The binder covered a patch of the DUF2778 domain-containing protein from Snodgrassella where a helix lies beside some strands and their neighbouring loops. That surface offers a mix of isoleucine and tyrosine side chains, polar groups and charges, many of them positive.

Target sequence: MTWTYSQRTGELKHNGRIITIGYAGRGLGYNKPEMEHLANIGPLPKGKYTIIELIESHRTTGKYSLRLLPASNNKMYGRSGFLIHGDNSKRNGTASHGCIILDLIYRKQMWKSNDRQIEVIE

The starting design was a 65-residue minibinder with three helices: MSKAERRRRGSRGLRRLDAVPASNASAEEKRRAYLQMNDLVRELGESDPEFALSQVERAGKRAAQ

In silico complex, binder last:
């Protein structure tokens, strides 16, 4: 079974059901699939990813970040280093430079599920 | 408020919100309900992270059924 994340709506789904709503990208690129090629602005690119690592403490993203490894056939535009991590204290849509922002409980749910596949879609 | 009372209140709130996506509500109303569930789960997770996790896992299991 796999997770899906929508670039445009921020909807995270599992088994066909919306679990929560996050975001990816910042500024003009916030939740904009058409800007996925723009480093540090657009959301992470469409394609399949594997959740390969739980980072308990990350200097810049805080606790409980999930590292994403893109499938080799993803079009990544030279972009790399994608995570699923938490929001900043302002909660004003500015924590992402392309990574998926989800609240802690949902990151825990994802990791503990052992379902390591996530597909990013429009 | 006791831990048991907090858990009952939280569970009741999540069930009420979870009923909205299963209804004939508009897409906008359903999205708003998911955002409100997100806020409630965050609040529960601050004081009772194990209970909060159990609630989101139950929601995922309902989707599988």
């Amino acid at each position: 079974m796999t997770w899906t994340y929508s670039q445009r709506t921020g909807e995270l789904k599992h088994n066909g059901r919306i679990i929560t709503i996050g975001y990816a990208g910042r500024g003009l690129g916030y939740n904009k699939p058409e800007m996925e090629h723009l480093a540090n602005i657009g959301p992470l690119p469409k394609g399949k990813y594997t959740i390969i690592e739980l980072i308990e403490s990350h200097r810049t993203t805080g606790k409980y970040s999930l590292r994403l490894l893109p499938a080799s056939n993803n079009k990544m535009y030279g972009r790399s280093g994608f995570l699923i991590h938490g929001d900043n204290s302002k909660r004003n849509g500015t924590a992402s430079h392309g990574c998926i922002i989800l609240d802690l409980i949902y990151r825990k749910q994802m990791w503990k599920s052992n379902d390591r596949q996530i597909e990013v879609i429009e | 408020m006791s831990k048991a009372e907090r858990r009952r209140r939280g569970s009741r709130g999540l069930r009420r919100l979870d009923a909205v996506p299963a209804s004939n509500a508009s897409a906008e109303e359903k999205r708003r309900a998911y955002l409100q569930m997100n806020d409630l789960v965050r609040e529960l997770g601050e004081s009772d992270p194990e209970f909060a996790l159990s609630q989101v896992e139950r929601a995922g299991k309902r989707a599988a059924q």

All the structures here are computed, and every gain or loss is likewise an estimate rather than a measurement. Each mutant was made from the best design so far, the incumbent, and ranked against it.

The first mutant, N38E, was a predicted regression from the incumbent. Binder N38, on helix 2, had hydrogen-bonded to target T20 and Y106. An asparagine amide can both donate and accept hydrogen bonds, whereas glutamate is longer, charged and only accepts, so it probably suited those hydroxyls less well. The mutant could not be placed reliably on the target, which leaves that reading an inference from the old contacts.

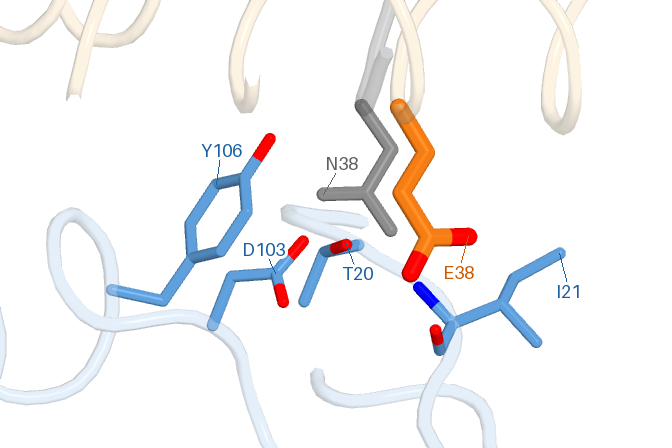
N38E beside target T20, I21, D103 and Y106, with the old side chain in gray, the new one in orange and target residues in blue. Each close-up shows one of several predicted models, with close polar atoms joined by dashes; a bond that most other predictions lack is treated as absent in the text.

Edited by R31Y, the binder was expected to hold the target less strongly. R31, also on helix 2, had made a hydrogen bond to the backbone of target T9 and a salt bridge with E11, while resting against I21. No dependable pose emerged for the tyrosine version. A ring might supply some of the packing, but it would lack arginine's positive charge and flexible reach.

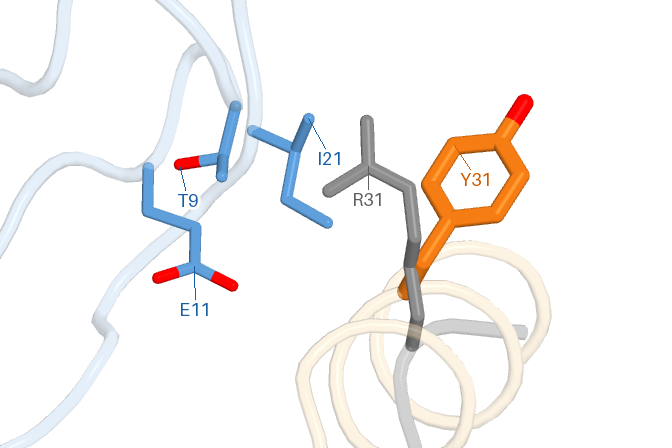
R31Y, superimposed on the earlier design's pose, with target T9, E11 and I21.

Given L35M+A64S, predicted binding dropped. Binder L35 on helix 2 had leaned on target I21, and A64, in the binder's C-terminal loop, had only grazed target N15. Swapping a branched leucine for a more flexible methionine may have loosened the hydrophobic fit, but the modelled complex was uncertain, and the two edits could not be judged separately.

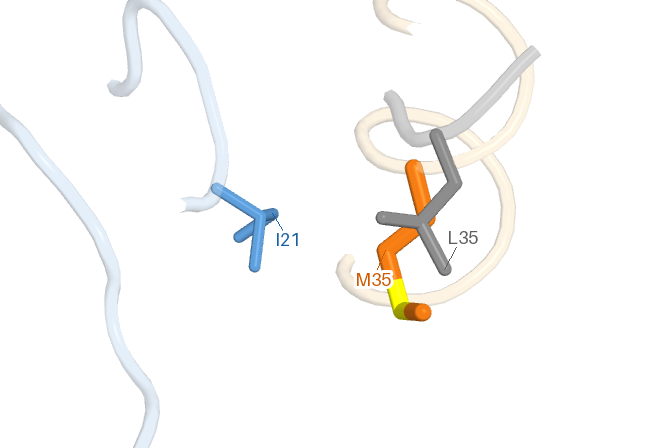
L35M next to target I21.

The mutant E57Q+A64K showed a loss in computed affinity. Binder E57, on helix 3, had sat at the fringe of target Q109 and K112, and A64 was similarly marginal to target N15. Together the edits removed a negative charge and added a positive one, which could be unwelcome near a surface bearing lysines and arginines. There was no trustworthy pose to check this against, and this pair alone could not say which edit mattered.

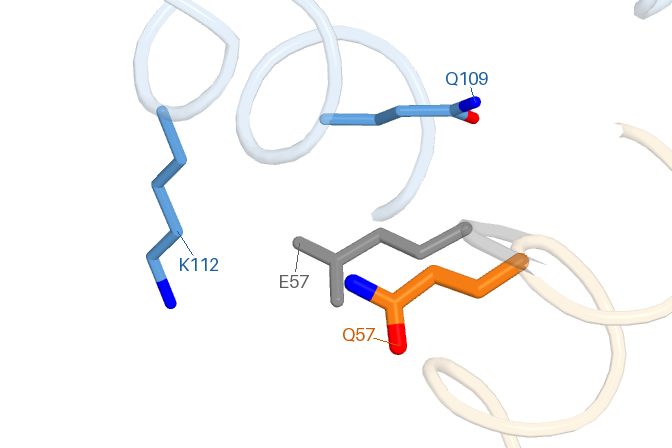
E57Q with target Q109 and K112.

With L35E as the edit, modelled affinity fell. The leucine's partner, target I21, has a purely hydrocarbon side chain that offers a carboxylate nothing in return for shedding its water. The glutamate's placement was unresolved, but the simplest interpretation is that this spot prefers a nonpolar residue.

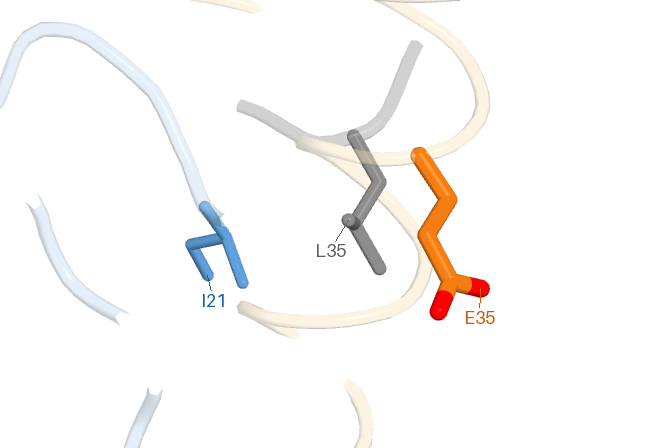
L35E next to target I21.

Next came E28A, a large predicted improvement on the incumbent. Binder position 28 lies on helix 2, and neither the glutamate nor the alanine made a consistent contact with the target, so the contacts do not explain the result. Alanine favors helices and might have steadied this one, though that is conjecture. E28A was carried forward.

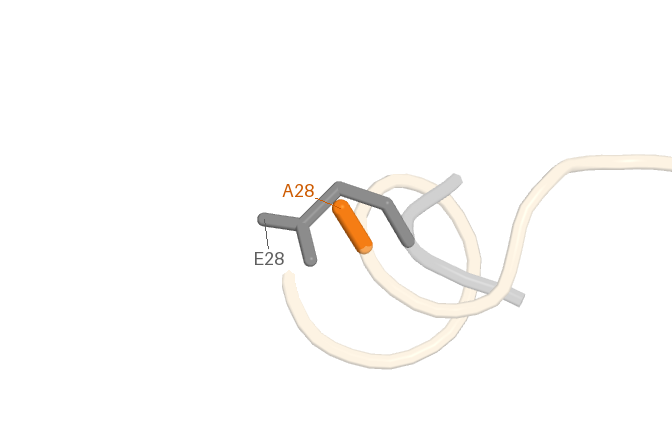
E28A on the binder, with no target residue near enough to draw.

Once edited by R42Y, the new incumbent was predicted to bind less strongly. Binder R42 on helix 2 had formed a salt bridge with target D103 while lying against target R91, despite their shared positive charge. Tyrosine kept the packing against R91 and removed the like-charge pairing, but gave up the salt bridge. Apparently the attraction to D103 was worth more than relief from that repulsion.

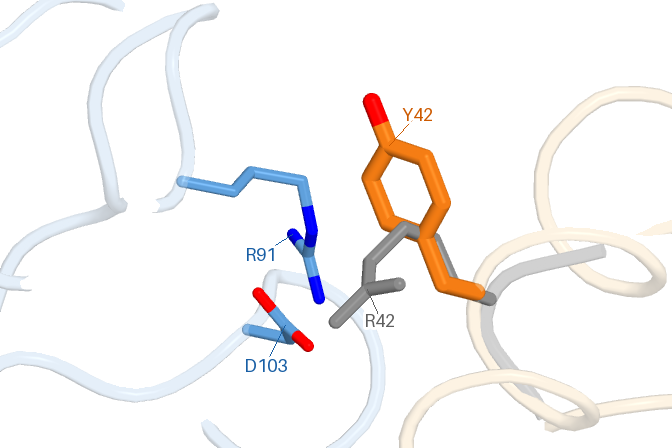
R42Y with target R91 and D103.

Computed binding, given Y34M, dropped sharply. The ring of binder Y34, on helix 2, had lain across target I18 and I21 in the strand region, and the mutant had no well-defined position on the target. Methionine is hydrophobic too, so greasiness alone seems insufficient here. The broad, rigid shape of the ring probably mattered.

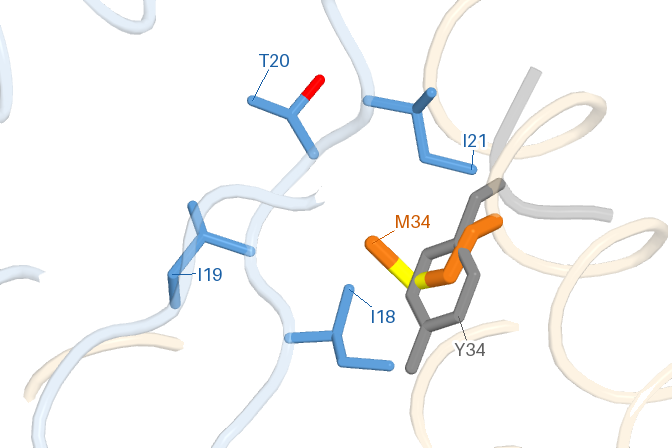
Y34M beside target I18, I19, T20 and I21.

For the mutant E57L, the prediction was a large loss in affinity. Binder E57 had only brushed target Q109 and K112, and the leucine version gave no reliable complex, so direct contacts hardly account for an effect this big. Glutamate may have contributed a longer-range attraction to K112, or simply suited a partly exposed position better than leucine.

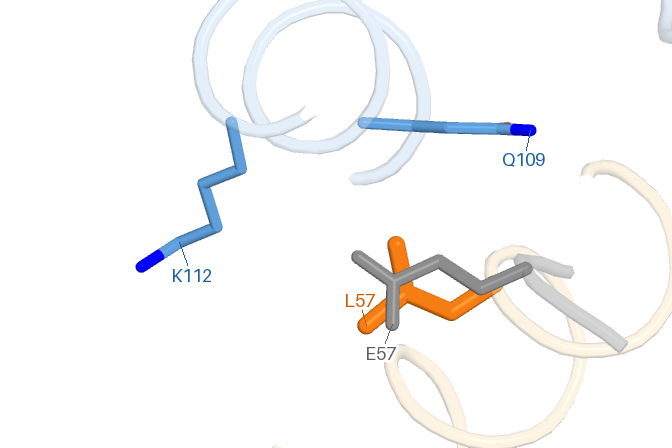
E57L with target Q109 and K112.

When the edit was E57Q alone, predicted affinity fell. Glutamine skimmed target Q109 and K112 just as glutamate had. The two side chains are close in size and shape, which points to the negative charge as the useful feature. The loss was milder than with leucine, as would be expected if staying polar counted for something, and it suggests that E57Q contributed to the earlier result with A64K.

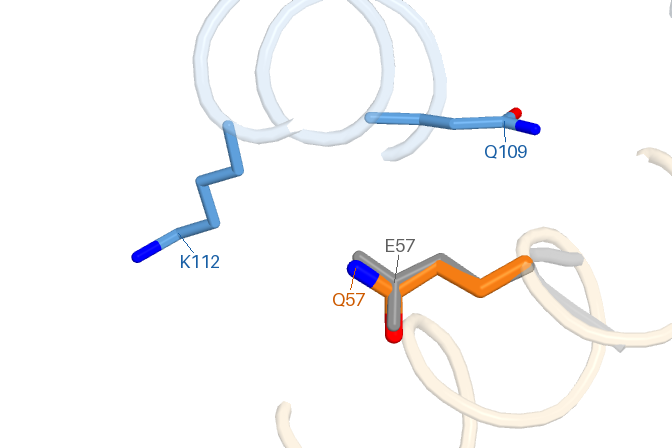
E57Q as a single edit, near target Q109 and K112.

V56A came out as a large computed regression from the incumbent. Binder V56, on helix 3, had nestled against I105, Y106 and Q109 of the target helix, with its backbone hydrogen-bonded to Q109. Alanine lacks valine's two methyl branches and would presumably leave that space underfilled, although the model settled on no clear arrangement for it.

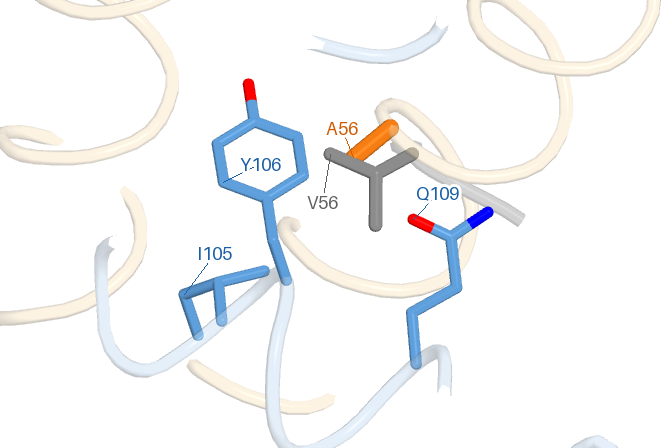
V56A, overlaid on the earlier design's pose, with target I105, Y106 and Q109.

Edited by A59L, the binder was expected to bind more strongly. Position 59 on helix 3 hydrogen-bonded through its backbone to target R17 both before and after, so no new contact accounted for the gain. The larger side chain may have improved the binder's own packing near the end of the helix. A59L joined E28A in the incumbent.

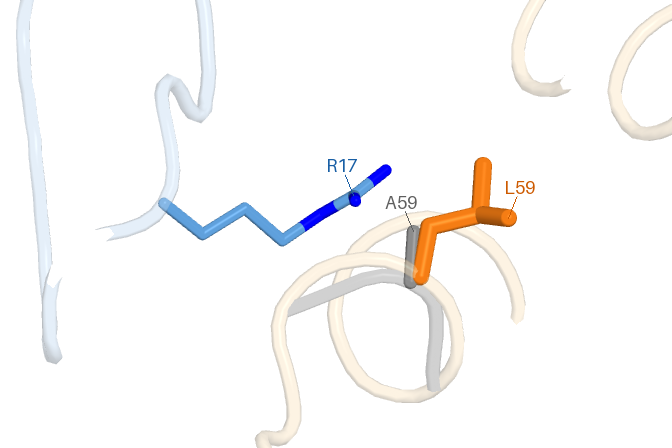
A59L beside target R17.

Given L53E+V56Y, modelled binding dropped steeply. Both of these helix 3 residues had faced the target helix, L53 against K108, Q109 and K112, and V56 against I105, Y106 and Q109. Glutamate near lysines looks attractive on paper, but leucine can pack along their hydrocarbon stems, and tyrosine may have been too bulky for the space valine filled. With two edits and no credible pose, the loss could not be assigned to either.

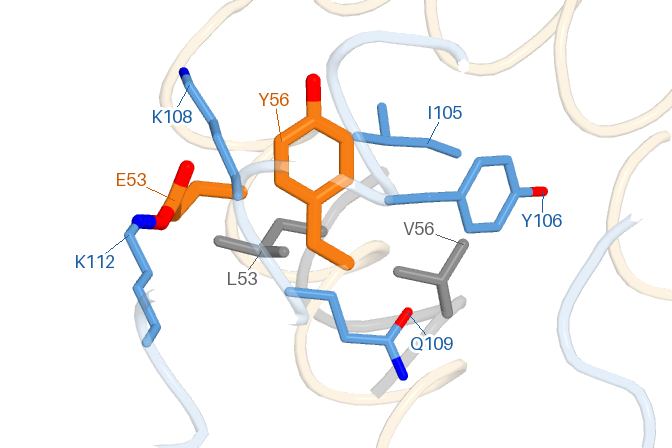
L53E+V56Y with target I105, Y106, K108, Q109 and K112.

The mutant P49G registered a large loss in predicted affinity. Binder P49, at the beginning of helix 3, had made only glancing contact with target I105, too little to explain the result, and the mutant's placement was uncertain. Proline restricts the backbone while glycine frees it, so the edit may have unsettled the helix that presents binder A52, L53 and V56.

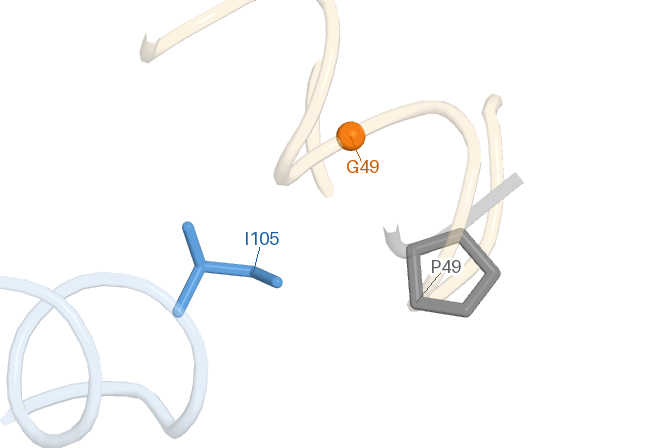
P49G, superimposed on the earlier design's pose, with target I105.

With the binder modified by L53F, its computed affinity fell. Phenylalanine retained leucine's contacts with target K108, Q109 and K112 and also reached I105. Elsewhere, binder N38 gained packing against target Y106, but binder V41 lost its contact with Y106 and binder A52 lost its contact with I105. The larger ring seems to have made room for itself at the expense of the surrounding fit.

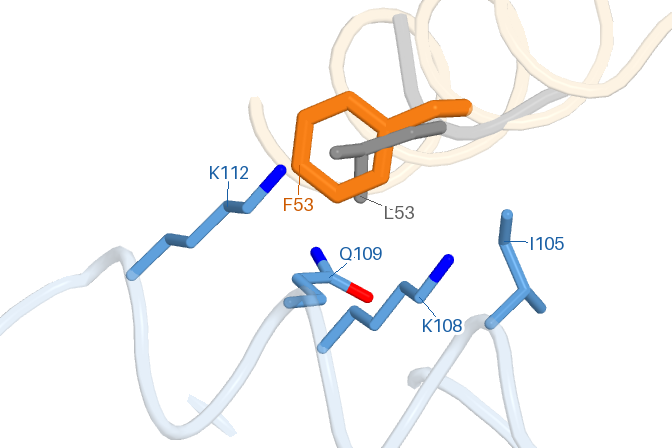
L53F against target I105, K108, Q109 and K112.

Y34V+E57W was a large predicted step down from the incumbent. Valine still touched target I18 and I21 and added T20, while tryptophan lay against target K112 and S113, where glutamate had hardly engaged the surface. Target R17 also picked up a hydrogen bond from the backbone of binder D18 and packing from binder A63. However, binder V41, A52 and L53 lost their packing against target Y106, I105 and Q109, respectively. This suggests that the new contacts were poor compensation for a looser seat on the target helix. Either edit could have been responsible, since other substitutions at each position had already fared badly.

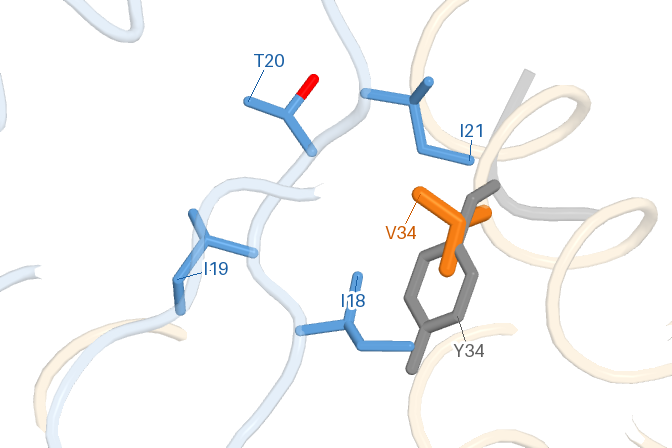
Y34V beside target I18, I19, T20 and I21.

After the edits Y34S+N38Y, the binder was predicted to bind far less strongly. In the incumbent, Y34 covered target I18 and I21, and N38 hydrogen-bonded to target T20, Y106 and the backbone of I21. Serine would remove most of that cover, while tyrosine would put a large ring where a compact amide had fitted. Both are plausible costs, but the complex was too uncertain to inspect and their shares are unknown.

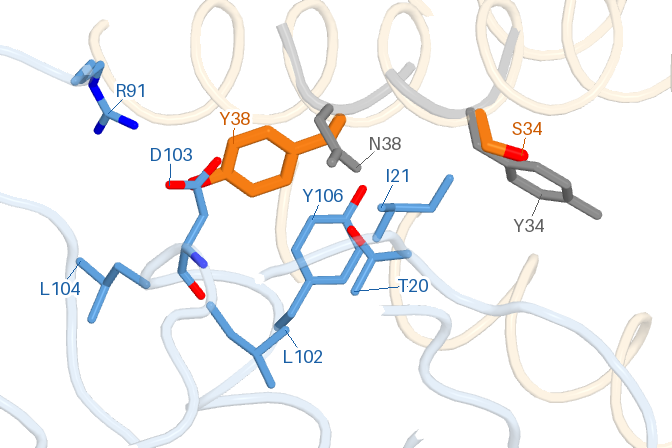
Y34S+N38Y, overlaid on the earlier design's pose, with target residues including T20, I21, D103 and Y106.

Given R58E+A63P, predicted binding rose. Binder position 58 on helix 3 had no persistent target contact as either arginine or glutamate. A63, in the terminal loop, had none in the incumbent either, and proline came only lightly against target R17, so the contacts explain little. A less positive binder might suit this surface, and proline might stiffen the tail, but neither edit was tested alone. Both were kept.

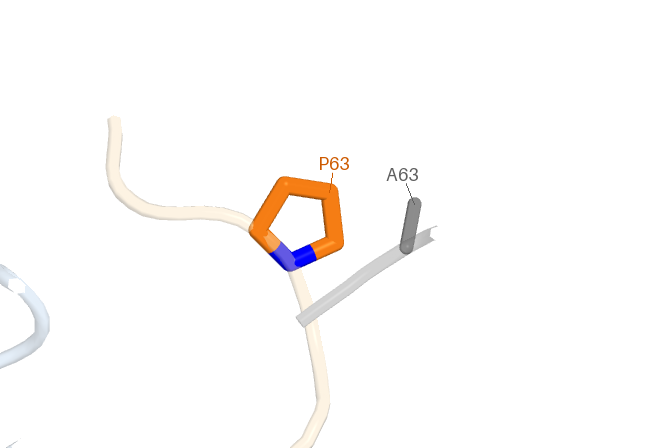
A63P, with the unedited binder superimposed on the mutant's pose and no target residue near enough to draw.

The best design overall was therefore E28A+R58E+A59L+A63P, which ranked far above the start and had a confidently predicted interface.

Final sequence: MSKAERRRRGSRGLRRLDAVPASNASAAEKRRAYLQMNDLVRELGESDPEFALSQVEELGKRPAQ

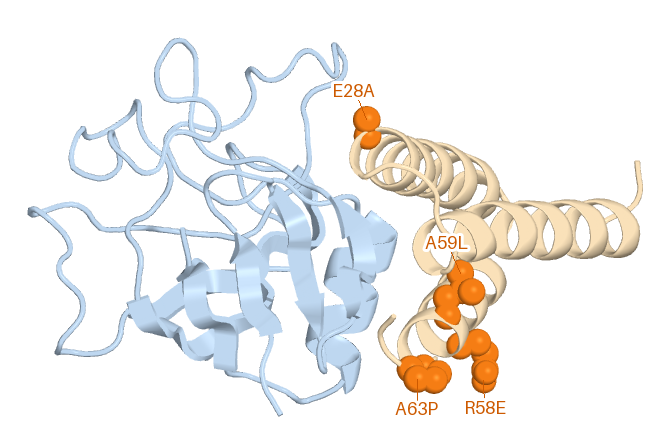
The whole final complex, with the target in pale blue, the binder in pale orange and the side chains that differ from the start as orange spheres.

Against this target, the predictions favored a binder that packed closely on both the strands and the helix. On binder helix 2, that meant an aromatic ring at 34 over target I18 and I21, leucine at 35 against I21, and a compact amide at 38 to hydrogen-bond with target T20, Y106 and the I21 backbone. Arginine was preferred to tyrosine at both 31 and 42. In the final model, R42 paired with target D103, and R31 kept its contacts with the target T9 backbone and I21, though not its initial salt bridge with E11.

Facing the target helix, the predictions favored medium-sized aliphatic side chains, leucine at binder 53 and valine at 56. Binder V41 and A52 added packing there, and binder D18 formed a salt bridge with target R17, but those positions were never varied. Proline at 49 and a negative charge at 57 also looked worth keeping, despite their slight contact with the target.

The changes to avoid, on these predictions, were shrinking the hydrophobic anchors, crowding them with larger rings, and putting carboxylates at 35 or 38. The computed gains all came from edits where the side chain had little or no contact with the target, which favors preserving the central interface and varying the positions around it.